Our target was thioredoxin, with this sequence: MSDKIIHITDASFATEVLNASSPVLVDFWAAWCGPCKMIAPILDEVAEEYTGKLTIAKLNIDENPGTAPKYGIRGIPTLLLFKNGEVAATKVGALSKTQLKEFLDENL

We began from this antibody Fv: VH: EVQLVQSGAEVKKPGSSVKVSCKASGGTFRYYNISWVRQAPGQGLEWMGGIILLFGTTNYAQKFQGRVTITADESTSTAYMELSSLRSEDTAVYYCARETFIGGIDPDEIASWGQGTLVTVSS VL: NFMLTQPHSVSESPGKTVTISCTRSSGNIRANFVYWYQQRPGSAPTTVIYRNDKRPSGVPDRFSGSIDSSSNSASLTISGLKTEDEADYYCQSNGFSERNDVFGGGTKLTVL

Modelled complex:
């Protein structure tokens, strides 16, 4: 488990995502979500490799029910890339490490 | 494959309301996102609103805000759309459409459409 | 609010390839999903592409979807055109901040 991943809440979302000085990739997930578990180790690896370029944050939608509806989340896992407090790109579903890196490189 | 079966055609007077049902079979209803879309004769598709069942949240097109109500009953796997204060311009075919809330690598999780419900509003 | 703009009509010969564009007026097309629907006269729409580039089971692989961030647009490409492909085609995407869906105006495909 990477020390680079932050676990955010509905209460911390504005400070840790919207007001962040660098891009933030937010993973909307739940413990019952099989595909979410598949990408977790991939997120750990990417968090290490993209140090200084990106912060990866995880938001558990069961513990924090208030944020996902605000962003029209229609499925999980959903990755929202935030830049300067705005959603720049979205990816839904399990993906390979290569696919995640391509998504990030296209949008960072 | 998920199938959506809608209630039958209705003829309504101006000023009344209509409630169209959309019963889903197959899959897990709690994970559906249900949209309601209408099509007036000779016209394109117009989104009216939708419900994200996992969150229990609804969103409506601004044009229909205040006249449309979307609900669902998980015990019967049925979504409903009610349109009030009907006018002749509301004559259309009304569709429900579904996508699965959970994304993944399953190629058989597809968006699907109901057969449509004709609502005719006439004097 | 945003709009999705499609050409009113396109035509092409059997066996050829056609591309139907769907341009988003505001907001980042990549921040949301694009869906494509086929509607034949007198019938309900059917989904040919969901979530940008995925095909439902039973949709031939000659149907493909793509996103172009530089033009803020999506495209439906149909190769090996058949006469049964003659239909209206609609794109759809959502407004992330408005949490609503928008349909394009539709494109009538004629196969000559």
């Amino acid at each position: 488990m990477s020390d680079k991943i932050i676990h955010i809440t509905d209460a911390s979302f504005a400070t840790e995502v919207l007001n962040a000085s660098s891009p933030v990739l937010v993973d909307f997930w739940a413990a019952w979500c099989g595909p979410c578990k598949m990408i977790a180790p991939i997120l750990d690896e990417v968090a290490e490799e993209y140090t200084g370029k990106l912060t990866i944050a995880k938001l558990n939608i069961d513990e924090n029910p208030g944020t996902a509806p605000k962003y029209g989340i229609r499925g999980i896992p959903t990755l929202l890339l935030f830049k300067n407090g705005e959603v720049a790109a979205t990816k839904v579903g399990a993906l390979s490490k290569t696919q995640l890196k391509e998504f990030l490189d296209e949008n960072l | 494959e998920v199938q959506l079966v809608q209630s039958g055609a209705e003829v309504k007077k101006p000023g009344s309301s209509v409630k169209v049902s959309c019963k889903a079979s197959g899959g897990t209803f709690r994970y559906y996102n249900i949209s309601w879309v209408r099509q007036a004769p000779g016209q394109g598709l117009e989104w009216m609103g939708g419900i994200i069942l996992l969150f229990g949240t609804t969103n409506y097109a601004q044009k229909f805000q205040g006249r449309v109500t979307i609900t669902a009953d998980e015990s019967t796997s049925t979504a409903y759309m009610e349109l009030s204060s009907l006018r002749s311009e509301d004559t259309a075919v009304y569709y429900c459409a579904r996508e699965t809330f959970i994304g993944g690598i399953d190629p058989d999780e597809i968006a699907s459409w109901g057969q449509g419900t004709l609502v005719t509003v006439s004097s | 609010n945003f709009m999705l703009t499609q050409p009113h009509s396109v035509s092409e010969s059997p066996g050829k390839t056609v591309t139907i564009s769907c341009t988003r007026s505001s907001g980042n097309i990549r921040a949301n999903f694009v869906y494509w629907y086929q509607q034949r006269p007198g019938s309900a729409p059917t989904t040919v592409i969901y979530r940008n580039d995925k095909r439902p089971s039973g949709v031939p692989d000659r149907f493909s979807g793509s996103i172009d961030s530089s033009s803020n647009s999506a495209s439906l490409t149909i190769s090996g055109l058949k006469t049964e492909d003659e239909a209206d085609y609609y794109c759809q995407s959502n407004g992330f901040s408005e949490r609503n869906d928008v349909f394009g105006g539709g494109t009538k495909l004629t196969v000559l």

All structures and all verdicts on binding came from computed predictions of the interface, not from measurement.

The first mutant changed L:phenylalanine 33 to lysine. (H: and L: mark the antibody's heavy and light chains, each numbered sequentially; thioredoxin residues have no prefix.) In the template, meaning the best design so far, this CDR-L1 ring rested against Thr90 and Val92 on a target strand. The mutant ranked lower. No reliable pose emerged, but a positive charge may have been unwelcome so close to the target's Lys91.

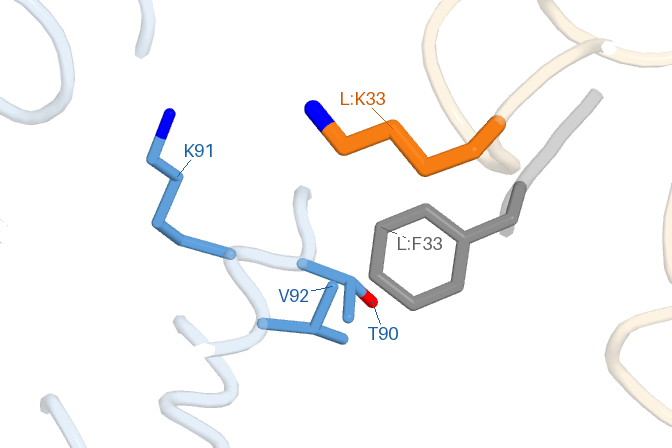
L:Phenylalanine 33 to lysine beside Thr90, Lys91 and Val92, with the old side chain gray, the new one orange and target residues blue. Dashes in these pictures mark polar contacts in a single prediction; the text goes by what most predictions agree on, which may be fewer bonds.

Next came H:glutamate 99 to tyrosine in CDR-H3, where the glutamate formed a salt bridge with Arg74 in a target loop. This substitution was predicted to destabilize the complex severely. The tyrosine could not be placed with confidence, though the likely cost was removing a negative partner for the arginine and putting a bulky ring there.

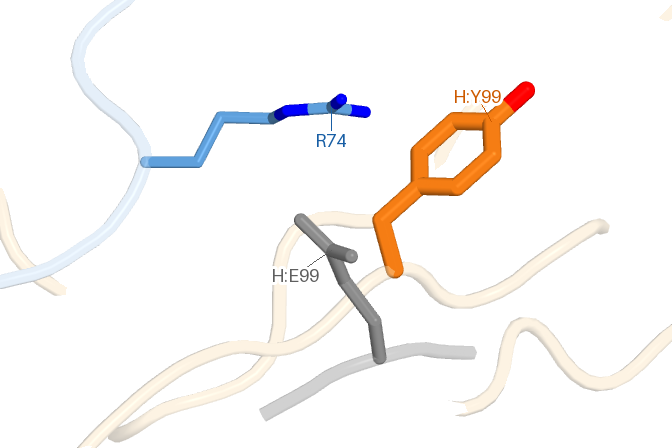
H:Glutamate 99 to tyrosine, shown with the target's Arg74.

In the same loop, we had H:phenylalanine 101 to aspartate. The phenylalanine lay along Ile73, Arg74, Gly75 and Ile76, and its backbone hydrogen-bonded to that of Gly75. The change was predicted to diminish binding. Its geometry remained uncertain, but a short carboxylate, costly to strip of water, was probably a poor replacement for a broad nonpolar surface.

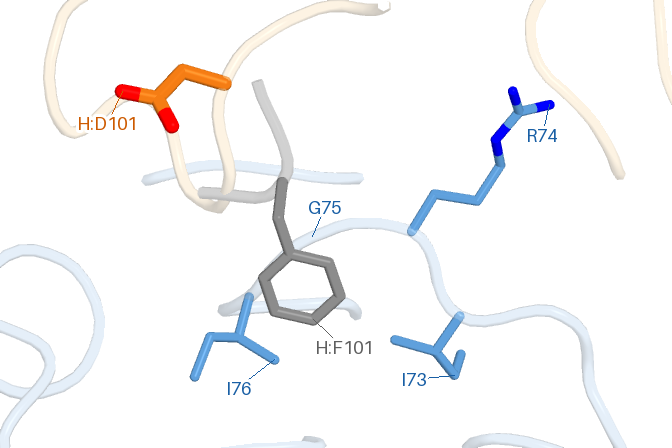
H:Phenylalanine 101 to aspartate, laid onto the template's pose, with Ile73, Arg74, Gly75 and Ile76.

Over in CDR-H2, a mutant took H:phenylalanine 55 to tryptophan. The original ring touched Ile61 and the helical residues Ala68 and Pro69. Tryptophan ranked lower than the template. Without a trustworthy pose, we could only infer that the larger ring fitted this patch less well.

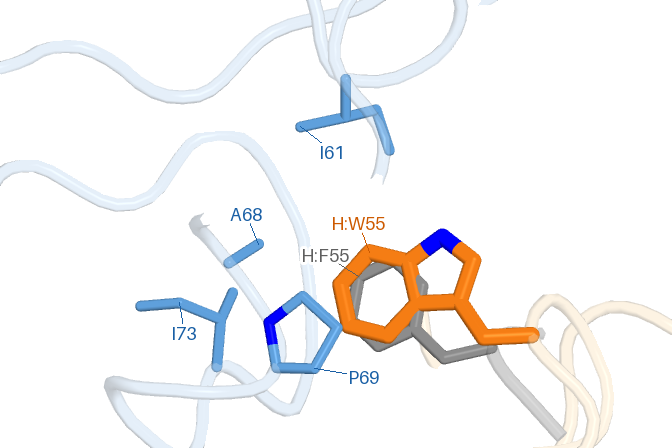
H:Phenylalanine 55 to tryptophan among Ile61, Ala68, Pro69 and Ile73.

Then two substitutions came together: H:phenylalanine 101 to arginine and L:phenylalanine 33 to glycine. These rings had covered the Ile73 to Ile76 loop and the Thr90 and Val92 patch, respectively. The pair was predicted to destabilize the complex, and gave no dependable structure. Lost packing or repulsion from Arg74 could have contributed, but neither substitution could be blamed alone.

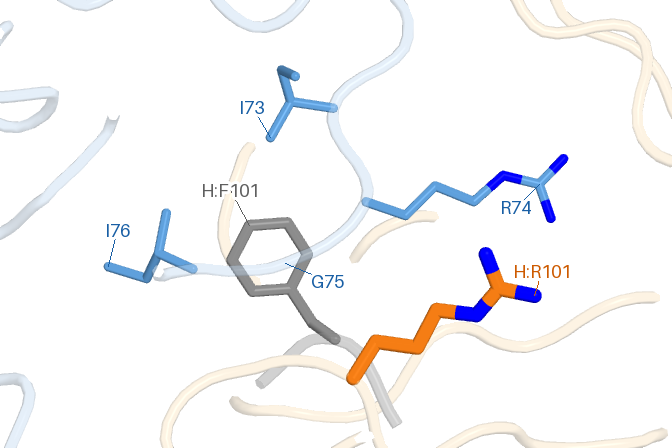
H:Phenylalanine 101 to arginine beside Ile73, Arg74, Gly75 and Ile76.

In CDR-H1, we turned to H:asparagine 33 to aspartate. The asparagine hydrogen-bonded to the backbone of Arg74. This mutant ranked lower, with its contacts unresolved. An amide can donate a hydrogen bond to a backbone carbonyl and a carboxylate cannot, which plausibly mattered more than any attraction to the arginine's charge.

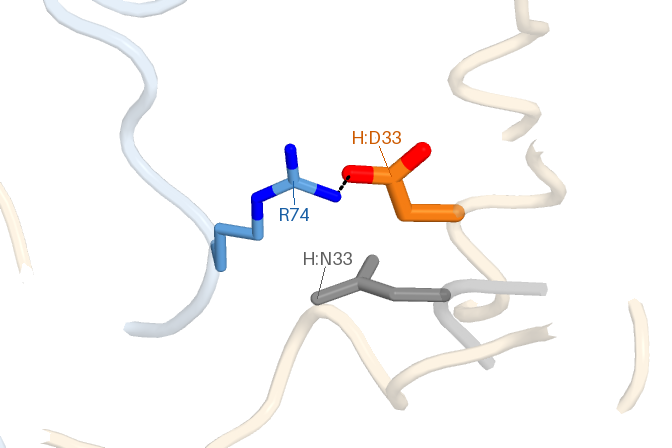
H:Asparagine 33 to aspartate next to Arg74.

The following mutant changed L:arginine 99 to tyrosine, at a CDR-L3 position that leaned against Lys70. It ranked about level with the template and was not carried forward. The tyrosine touched Arg74 instead, while H:Phe101 gained a backbone hydrogen bond with Ile76 and H:Ile105 met Met38. Apparently the gains and losses roughly cancelled.

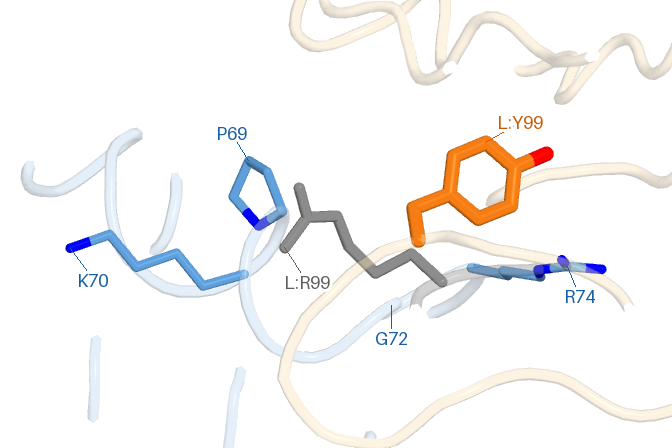
L:Arginine 99 to tyrosine, with Pro69, Lys70, Gly72 and Arg74.

Also in CDR-L3 was L:phenylalanine 96 to arginine, replacing a ring that contacted Tyr71 and Val87. This was predicted to boost binding, and the mutant became the template. The arginine no longer touched Val87, but stayed against Tyr71 and hydrogen-bonded to its backbone. Elsewhere, H:Ile102 reached Pro35, L:Arg51 reached Val92, and the backbone bond of H:Phe101 moved from Gly75 to Ile76. H:Phe55 let go of Ile61, and L:Ala31 lost its bond to Thr90. Arginine probably suited the site because its long stem could pack while its tip donated a hydrogen bond.

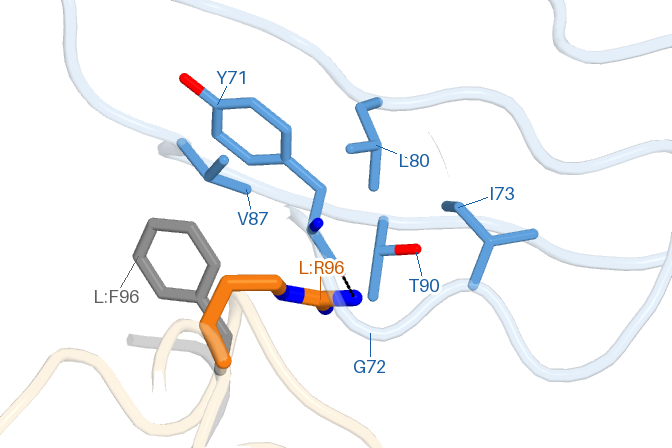
L:Phenylalanine 96 to arginine amid Tyr71, Gly72, Ile73, Leu80, Val87 and Thr90.

On that template came H:glycine 104 to arginine, in CDR-H3, where the glycine only grazed Ala94. The result ranked lower. The arginine merely brushed Pro35, Gly93 and Ala94, and although H:Phe55 regained Ile61, L:Arg30 lost a hydrogen bond to Asn107. The added bulk may have shifted the antibody while offering little contact of its own.

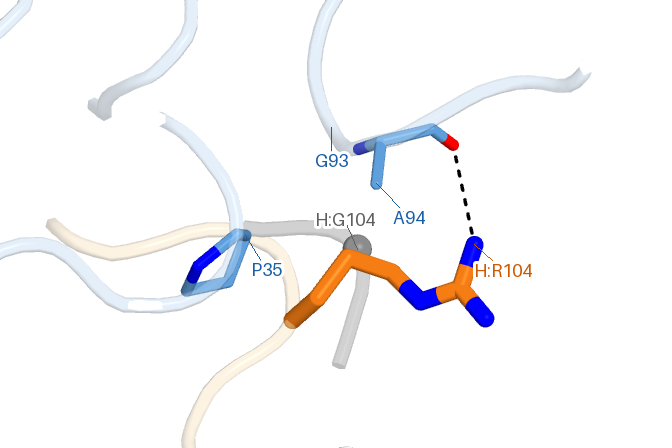
H:Glycine 104 to arginine near Pro35, Gly93 and Ala94.

Back in CDR-L3, a mutant changed L:aspartate 101 to glutamine. The aspartate was another salt-bridge partner of Arg74. The substitution was predicted to diminish binding sharply. There was no convincing pose to inspect, but a neutral amide presumably could not replace the charge pairing.

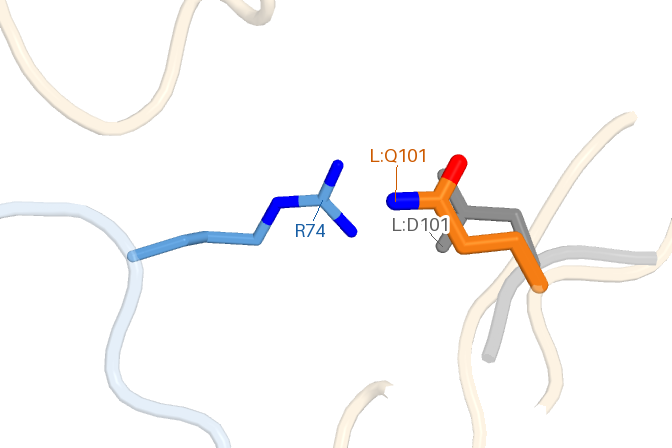
L:Aspartate 101 to glutamine, laid onto the template's pose, with Arg74.

We then saw L:aspartate 101 to lysine, reversing the charge that faced Arg74. It ranked lower than the template, and its pose was also uncertain. Loss of the salt bridge was the likely common cause, though nothing in the contacts explained why lysine cost less than glutamine.

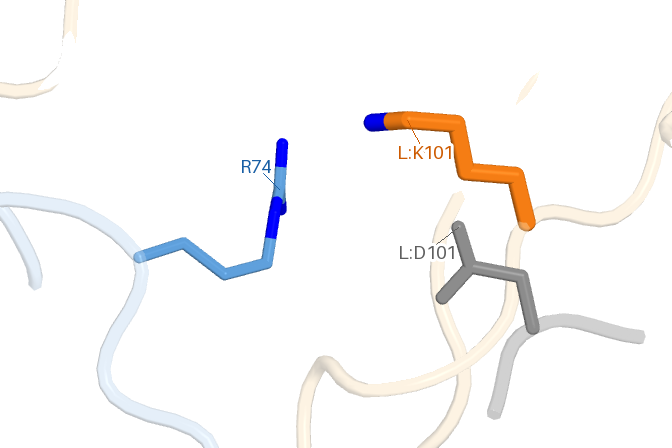
L:Aspartate 101 to lysine, shown with Arg74.

Another mutant took H:isoleucine 102 to phenylalanine. This CDR-H3 side chain nestled against Trp32 and Pro35. The swap was predicted to destabilize the complex. The ring gave up those contacts and only skimmed Gly75 and Ile76. H:Phe55 picked up Ile61 as H:Phe101 lost it, and L:Arg30 parted from Ala89 and Asn107. The site seemed to need a compact, branched shape as well as hydrophobicity.

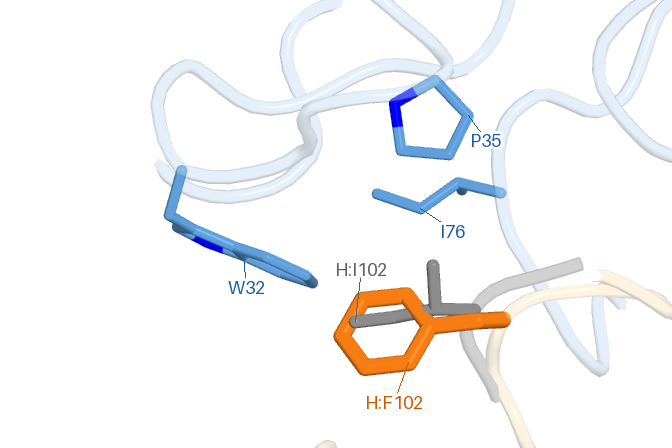
H:Isoleucine 102 to phenylalanine, with Trp32, Pro35 and Ile76.

We returned to CDR-L1 with L:phenylalanine 33 to glutamate, replacing the ring that lay on Thr90 and Val92. This substitution was predicted to stabilize the complex, and it joined L:Arg96 in the template. The glutamate kept contact with Val92 but not Thr90, and L:Arg96 now reached Leu80. Since lysine here had ranked lower, charge was a reasonable explanation: with Arg74 and Lys91 nearby, an acid probably complemented the surface.

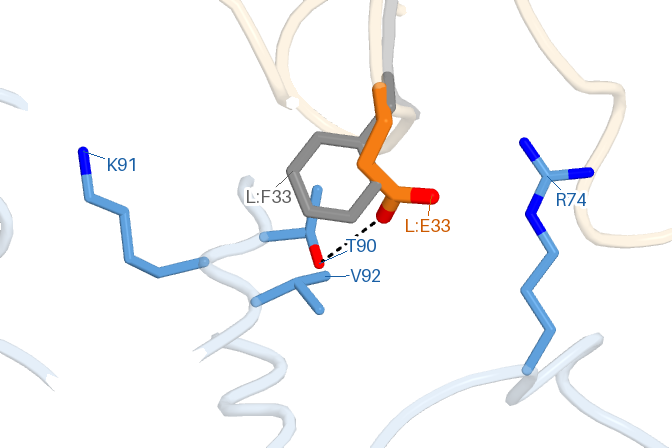
L:Phenylalanine 33 to glutamate beside Arg74, Thr90, Lys91 and Val92.

A double mutant combined H:leucine 54 to isoleucine with L:serine 97 to isoleucine. The leucine, in CDR-H2, sat against Trp32, whereas the serine, in CDR-L3, had no lasting contact with the target. The pair ranked higher, and both were kept. H:Ile54 remained on Trp32, and L:Ile97 settled against Tyr71. Added nonpolar contact at Tyr71 or a closer fit at Trp32 could have helped, but neither substitution was tested alone.

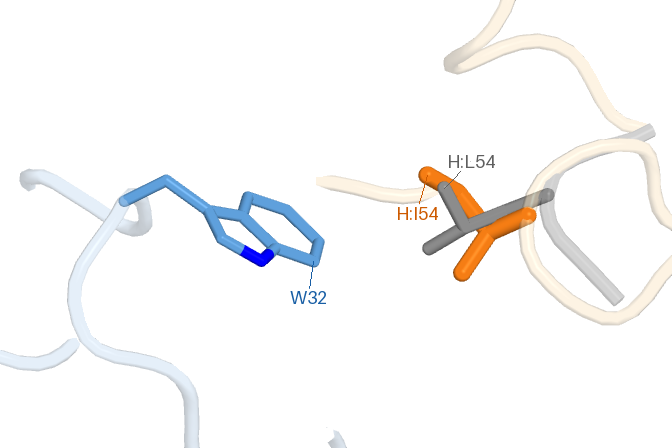
H:Leucine 54 to isoleucine next to Trp32.

That mutant was the best overall. Carrying H:Ile54, L:Glu33, L:Arg96 and L:Ile97, it ranked far higher than the starting design, and its sequence was: VH: EVQLVQSGAEVKKPGSSVKVSCKASGGTFRYYNISWVRQAPGQGLEWMGGIILIFGTTNYAQKFQGRVTITADESTSTAYMELSSLRSEDTAVYYCARETFIGGIDPDEIASWGQGTLVTVSS VL: NFMLTQPHSVSESPGKTVTISCTRSSGNIRANEVYWYQQRPGSAPTTVIYRNDKRPSGVPDRFSGSIDSSSNSASLTISGLKTEDEADYYCQSNGRIERNDVFGGGTKLTVL

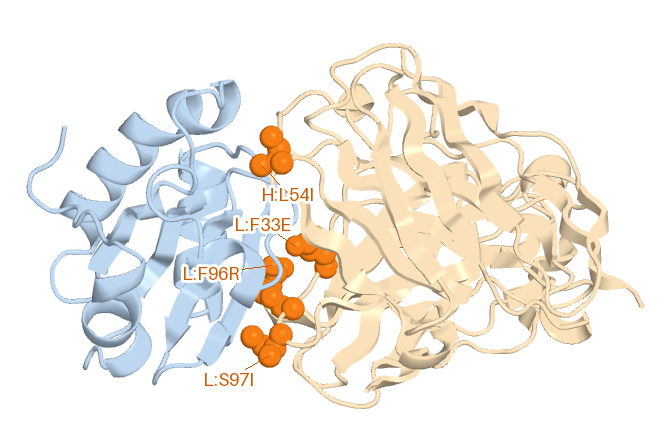
The whole final complex, with thioredoxin pale blue, the antibody pale orange and side chains that differ from the start as orange spheres.

So what did thioredoxin want from a binder? Around Arg74, the predictions favored negative charge. L:Asp101 and L:Glu33 both formed salt bridges with it in the final model, and glutamate at H:99 was strongly preferred to tyrosine, although its own bridge did not appear in that model. At H:33, which met the arginine's backbone, the preference was for neutral asparagine.

The predictions also favored nonpolar side chains of the right size: phenylalanine at H:101 along the Arg74 to Ile76 loop, phenylalanine at H:55 on Ala68 and Pro69, and branched aliphatic residues at H:54 and H:102 against Trp32. Near Tyr71, they favored arginine at L:96, able both to pack and to hydrogen-bond, perhaps helped by isoleucine at L:97. L:99 accepted either arginine or tyrosine.

The changes to avoid, by the same predictions, were removing the acids at H:99 or L:101, placing lysine at L:33 or aspartate at H:33 or H:101, and adding bulk at H:55, H:102 or H:104.